The binder covered a patch of the plasmid stabilization protein from Elstera cyanobacteriorum where a helix, a short strand and several loops meet. Leucine, phenylalanine and proline side chains made up the middle of this surface, with charged residues and exposed backbone groups around the rim. The binder, a 71-residue minibinder, lay across it with its first and third helices. Every structure and binding outcome described here was predicted by computation, and none was measured.

Target sequence: MGLAHRLLIRPVAETDLATLGDYLAARYGETVALGALSKIEHVAALITETPQLGRSLDEILQGIRCFPCGPSLIFYQVTDTAVDIVRVLDARRDWIKLLLSAL

Starting binder sequence: MKLVRERRDQVSDAHVALARAPGDPDVRQAFLDALSAFEAEIERLGPGTKEMQNIIEAYELMKSWGEEIMA

Structure prediction before any mutation:
């Protein structure tokens, strides 16, 4: 059965992506920023097709999966109908604390 | 698929560690070792399904990004 999941992006994750894009553009230029966001978009599409792609982090927050995309970590949840991108955080940050504080 | 998931988790963890400490030779080696173990498992199983093809593609992206981090 090849049922496709929908891709949903939480508002806080949209803010994460905007913040990442602004940071990269300011530091490395617009081409680098767009490339990084394009890579994240590509990975999100793969996750939507194969929701079990990322490793489970149930030991930290039940239902959370993670897939690393360069220096960024894509955190998501899977329901019967959707892949829900919860956060996109830099691997070097205290992302465990940030995940646990998410609204 | 149990072993494939275990190898995936190892690559994911090693990639995160590499992103956090890209100059550490032990971290670099752990990433390379995790990649080798995963590549051996997917070669043994081969691409049979769309799911497996997606896993292989995502993995190649992780490999490419890891190489960029180490460059």

## Trial 1: E57L

Binder E57, in the third helix, hydrogen-bonded to target H42 and lay against L46. With leucine in its place, the modelled interaction was about as strong as in the starting design, and the swap was not kept. The leucine found no consistent partner on the target, which suggested that the glutamate's contacts contributed little.

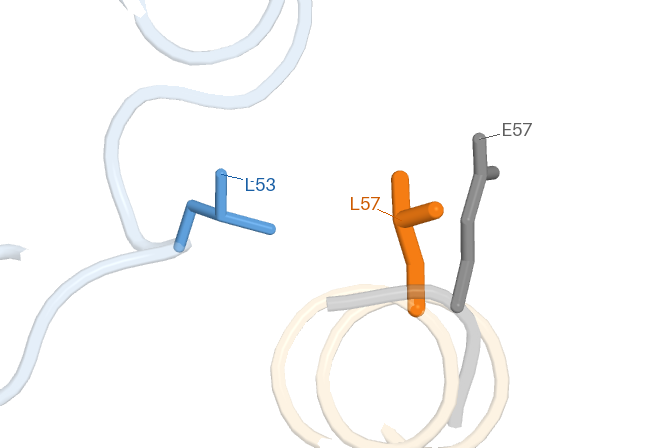
E57L near target L53, with the old binder laid onto the new pose, the old side chain in gray, the new one in orange and target residues in blue. Here and below, any dashes link polar atoms that lie close in one sampled model; only those that persist from model to model count as bonds in the text.

## Trial 2: D13S and L61V

In the binder's first helix, D13 formed a salt bridge with target R55, while in the third, L61 rested on target H42. Shortening both made the modelled interaction weaker. The serine only grazed R55, the valine hardly reached H42 and V43, and binder S12 also came away from R55. Either the lost charge pair or the lost packing could have been responsible.

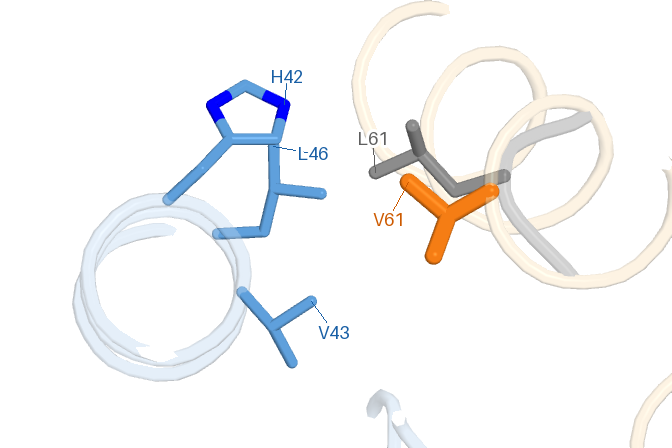
L61V with target H42, V43 and L46.

## Trial 3: D9N and V16Q

Binder D9 lay against target R55, and V16 against target L73. The design with amides at both positions underperformed in silico. Each new residue kept its partner, but binder S12 lost R55 and P68, and binder R20 no longer packed against A91. Removing a negative charge beside an arginine and putting a polar group against a leucine were both plausible costs.

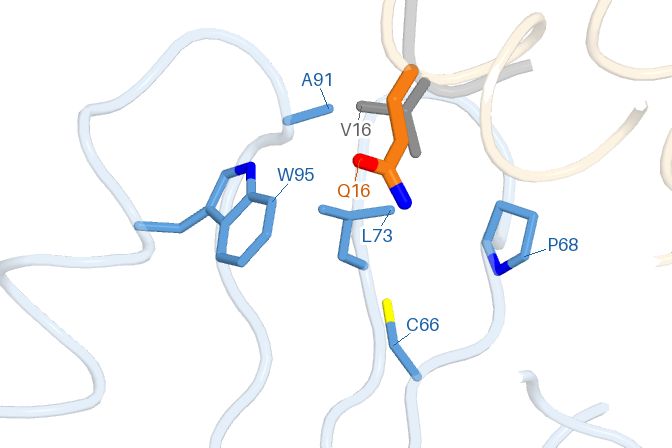
V16Q with target C66, P68, L73, A91 and W95.

## Trial 4: D9W and N54S

Binder D9, beside target R55, became tryptophan, and N54, which hydrogen-bonded to target E49 and T50, became serine. Again the modelled interaction weakened. The tryptophan touched R55 and S56, but the shorter serine kept only the bond to T50. The missing hydrogen bond or the missing charge may have outweighed the added surface.

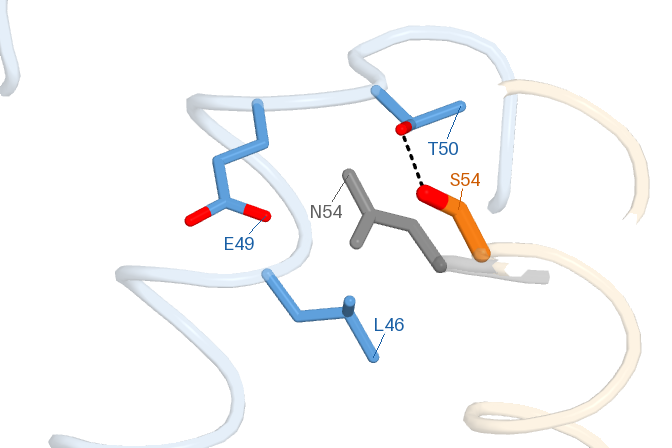
N54S with target L46, E49 and T50.

## Trial 5: S12W and H15Y

Binder S12 touched target R55 and P68. One turn along, H15 rested on P68 and hydrogen-bonded to the backbone of G70. Two larger aromatic residues here left the modelled interaction essentially unchanged, so the starting design remained the best design so far.

The tryptophan reached target R55, L57, C66 and W95 and bonded to the C66 backbone, while the tyrosine reproduced the histidine's contacts. However, binder V16 lost target L73, and binder W65 and E68 lost target K39. Gains in one place seemed to be offset elsewhere.

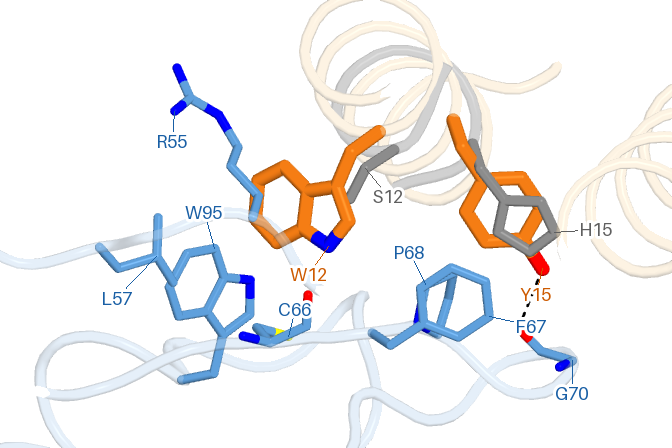
S12W and H15Y with target R55, L57, C66, F67, P68, G70 and W95.

## Trial 6: H15Y and A19V

The swap of binder H15, at target P68 and G70, was now paired with one at A19, which only brushed target G70, P71, A91 and R92. This design outperformed the start in silico, and both swaps were carried forward.

The tyrosine kept the backbone hydrogen bond and packed against both P68 and G70, and the valine reached R92. Closer packing along these loops probably helped, although binder S12 and V16 lost contacts. Neither swap was tested alone, so the credit belonged to the pair.

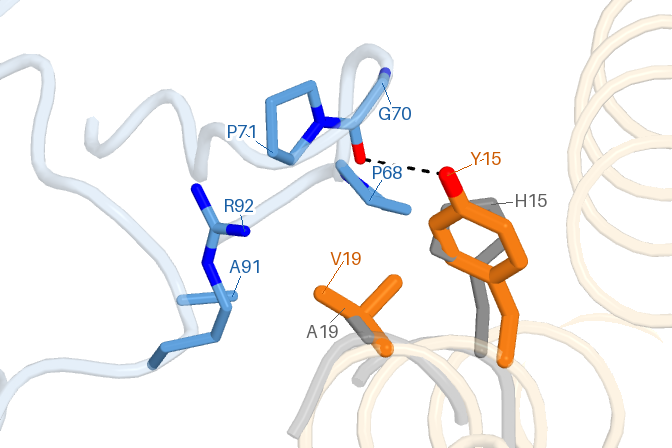
H15Y and A19V with target P68, G70, P71, A91 and R92.

## Trial 7: R8K

In the best design so far, binder R8 hydrogen-bonded to the backbone of target Q52 and L53 and lay against L53. Lysine made the modelled interaction stronger and was kept. It retained the L53 contacts but not the Q52 bond. Binder S12 regained target P68, while binder K50 lost a salt bridge to target E49 and W65 lost target V43. These mixed changes did not explain the gain.

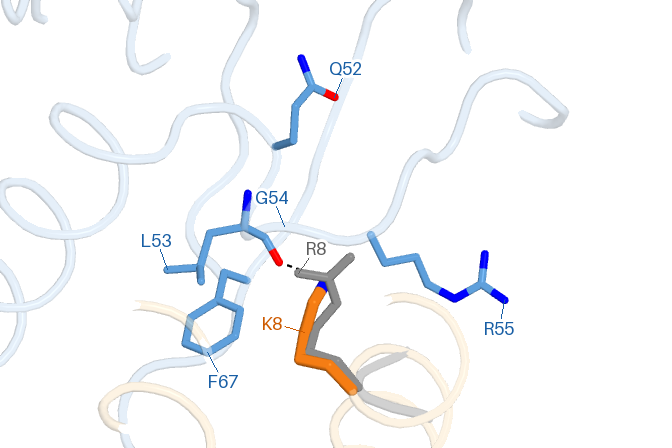
R8K with target Q52, L53, G54, R55 and F67.

## Trial 8: W65F

Binder W65, near the end of the third helix, sat against target C69 and G70. Phenylalanine there underperformed in silico, and the swap was set aside. The smaller ring touched G70 and P71 but not C69, and binder S12 lost target P68. In this background, the ring apparently settled further out along the loop, where it may have packed less well.

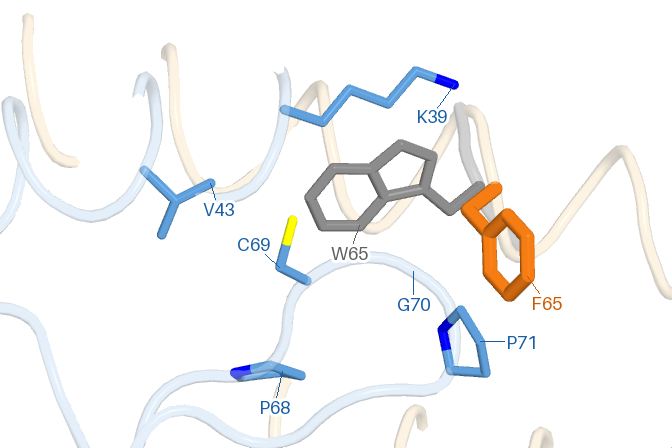
W65F with target K39, V43, P68, C69, G70 and P71.

## Trial 9: V19W

Binder V19 touched target R92. Replacing it with tryptophan made the modelled interaction much weaker, even though the new residue contacted G70, P71 and R92 and hydrogen-bonded to the G70 backbone. The contacts alone did not account for this, but a site that accommodated alanine and valine may have been too tight for an indole ring.

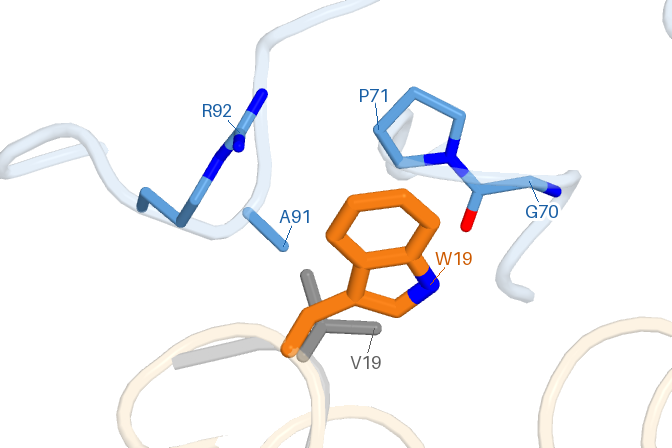
V19W with target G70, P71, A91 and R92.

## Trial 10: R20V and E57K

Binder R20 hydrogen-bonded to the backbone of target A91 and R93 and lay along R92, while binder E57 met target H42 and L46. With valine and lysine at these positions, the design underperformed in silico.

The binder also adopted a different pose. The valine had no lasting contact, and the lysine met target L57, E59 and I60, forming a salt bridge with E59. Losing the arginine's anchor, reversing the charge at binder position 57, or both may have displaced it.

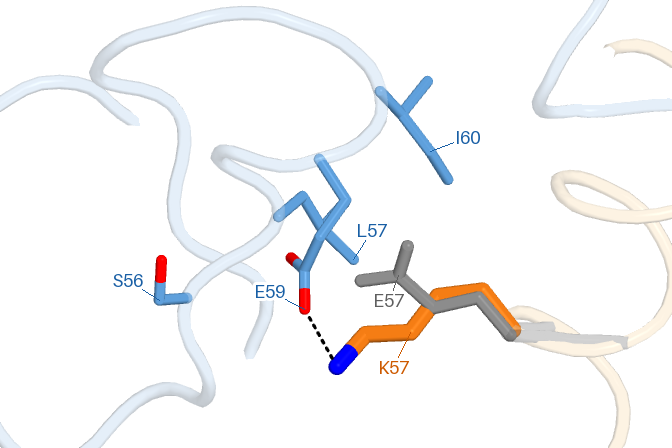
E57K with target S56, L57, E59 and I60, shown with the old binder laid onto the new pose.

## Trial 11: S12I and W65F

At this stage binder S12 touched only target P68, and W65 lay on target C69 and G70. Swapping both strengthened the modelled interaction, and this became the best design so far.

The isoleucine packed against target G54, R55, F67 and P68, and the phenylalanine now sat on V43, P68 and C69. Binder V16 recovered target L73, and K8 added a bond to the G54 backbone. Because W65F alone had underperformed in the same background, the isoleucine was the likely source of the gain, perhaps by filling a hollow and letting the ring seat differently.

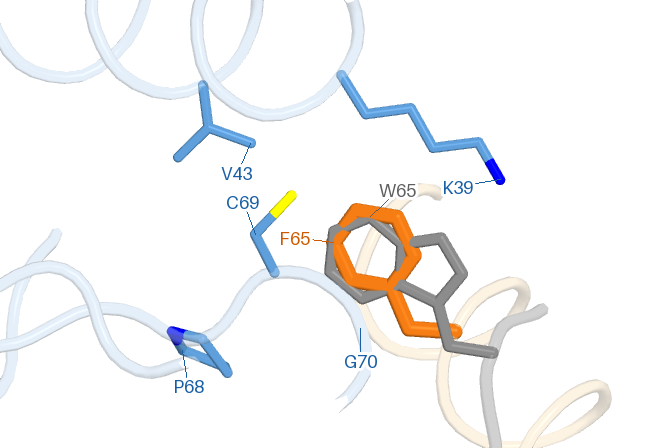
W65F with target K39, V43, P68, C69 and G70.

## Trial 12: D13N

Binder D13 still formed its salt bridge with target R55. Asparagine, similar in shape but neutral, gave a weaker modelled interaction. It packed against R55 and hydrogen-bonded to it, but the charge pair was gone, and binder F65 shifted from target V43 toward G70. This single swap was the clearest evidence that the negative charge itself mattered.

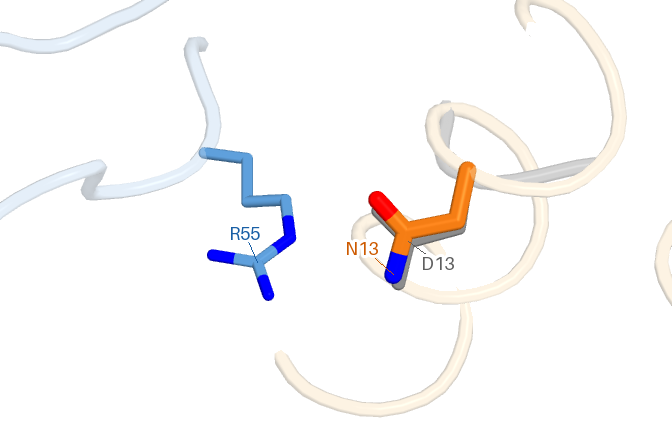
D13N with target R55.

## Trial 13: I12Y and E57M

Binder I12 nestled among target G54, R55, F67 and P68, and binder E57 lay at target H42 and L46. The tyrosine and methionine design underperformed by a wide margin in silico.

The tyrosine touched R55, C66 and P68 but lost G54 and F67, and the methionine met only L53. Binder K8, Y15 and V16 each lost a packing contact. The ring may have lifted the first helix, although the methionine's share was unknown and tryptophan had been tolerated here in an earlier background.

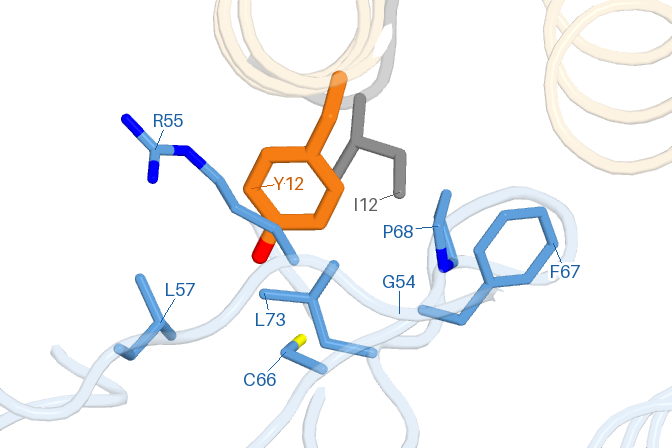
I12Y with target G54, R55, L57, C66, F67, P68 and L73.

## Trial 14: D13S and F65L

These swaps replaced binder D13, the partner of target R55, and F65, which covered target V43, P68 and C69. The modelled interaction became far weaker. The serine kept only a hydrogen bond to R55, and the leucine scarcely touched G70. Binder L61 also lost target H42, and E68 lost its salt bridge to target K39. Both helices had probably loosened at once.

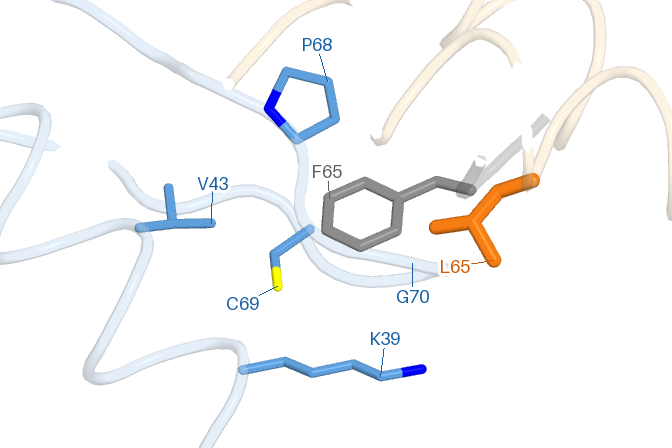
F65L with target K39, V43, P68, C69 and G70.

## Trial 15: K8N and I12A

Binder K8 bonded to the backbone of target Q52, L53 and G54, next to the spot where I12 packed against G54, R55, F67 and P68. The shorter pair underperformed in silico. Asparagine kept only the L53 bond, and alanine touched only P68. Both seemed to lack the necessary reach, though their effects could not be separated.

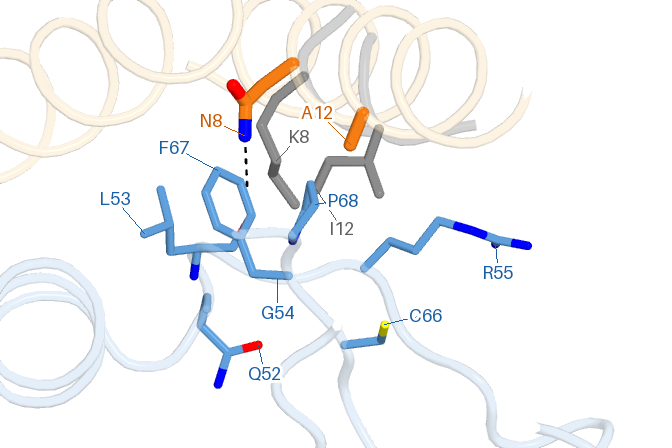
K8N and I12A with target Q52, L53, G54, R55, C66, F67 and P68.

## Trial 16: I12V and R20K

Two conservative swaps changed binder I12, with its contacts at target G54, R55, F67 and P68, and R20, which bonded to the backbone of target A91 and R93. The result was a much weaker modelled interaction.

Valine lost only G54, whereas lysine lost both hydrogen bonds and simply lay against R92. Arginine's broad guanidinium group can bridge backbone carbonyls more readily than lysine's single amine. That made R20K a likely contributor, though it was not isolated.

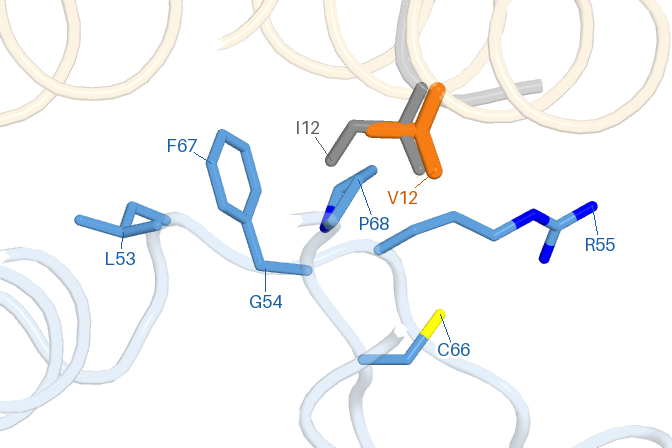
I12V with target L53, G54, R55, C66, F67 and P68.

## Trial 17: M62I and F65L

Binder M62 lay on target F67 and P68, and F65 on target V43, P68 and C69. With isoleucine and leucine, the design underperformed in silico. The isoleucine kept both partners, but the leucine touched only G70. New contacts from binder Y59 to target L53 and F67 did not compensate. As in trial 14, leucine appeared unable to cover the ring's site, although M62I may also have contributed.

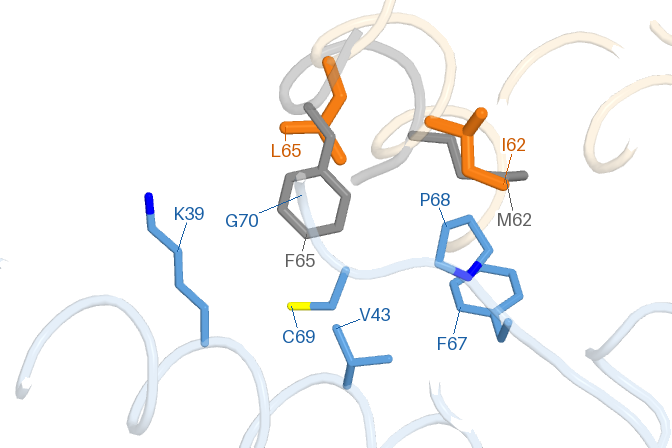
M62I and F65L with target K39, V43, F67, P68, C69 and G70.

## What the target wanted

The overall best design came from trial 11 and carried R8K, S12I, H15Y, A19V and W65F. It far outperformed the starting design in silico, and its interface was predicted with confidence.

Final binder sequence: MKLVRERKDQVIDAYVALVRAPGDPDVRQAFLDALSAFEAEIERLGPGTKEMQNIIEAYELMKSFGEEIMA

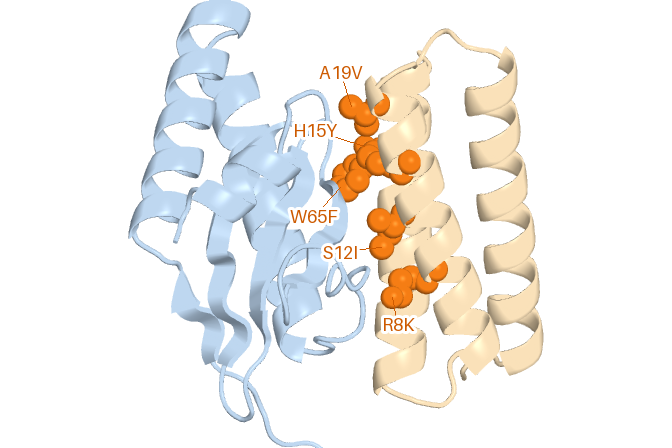
The whole final complex, with the target in pale blue, the binder in pale orange and the side chains that differ from the start as orange spheres.

The predictions favored a nonpolar center around target F67 and P68, built from isoleucine at binder position 12, methionine at 62 and an aromatic ring at 65. Phenylalanine was favored there only in company with the isoleucine. Tyrosine at binder position 15 and valines at 16 and 19 extended the packing toward target G70, L73 and R92.

At the rim, the predictions favored lysine at binder position 8 for the backbone of target Q52 to G54, aspartate at 13 for target R55, and arginine at 20 for the backbone of target A91 and R93. Leucine was tolerated in place of binder E57.

The clearest things to avoid, both shown by single swaps, were a neutral residue at binder position 13 and tryptophan at 19. Paired swaps also argued, less directly, against losing binder D9 or R20, replacing I12 with a smaller residue or tyrosine, and putting leucine at 65. Throughout, the predictions favored a close fit and matched chemistry over added bulk.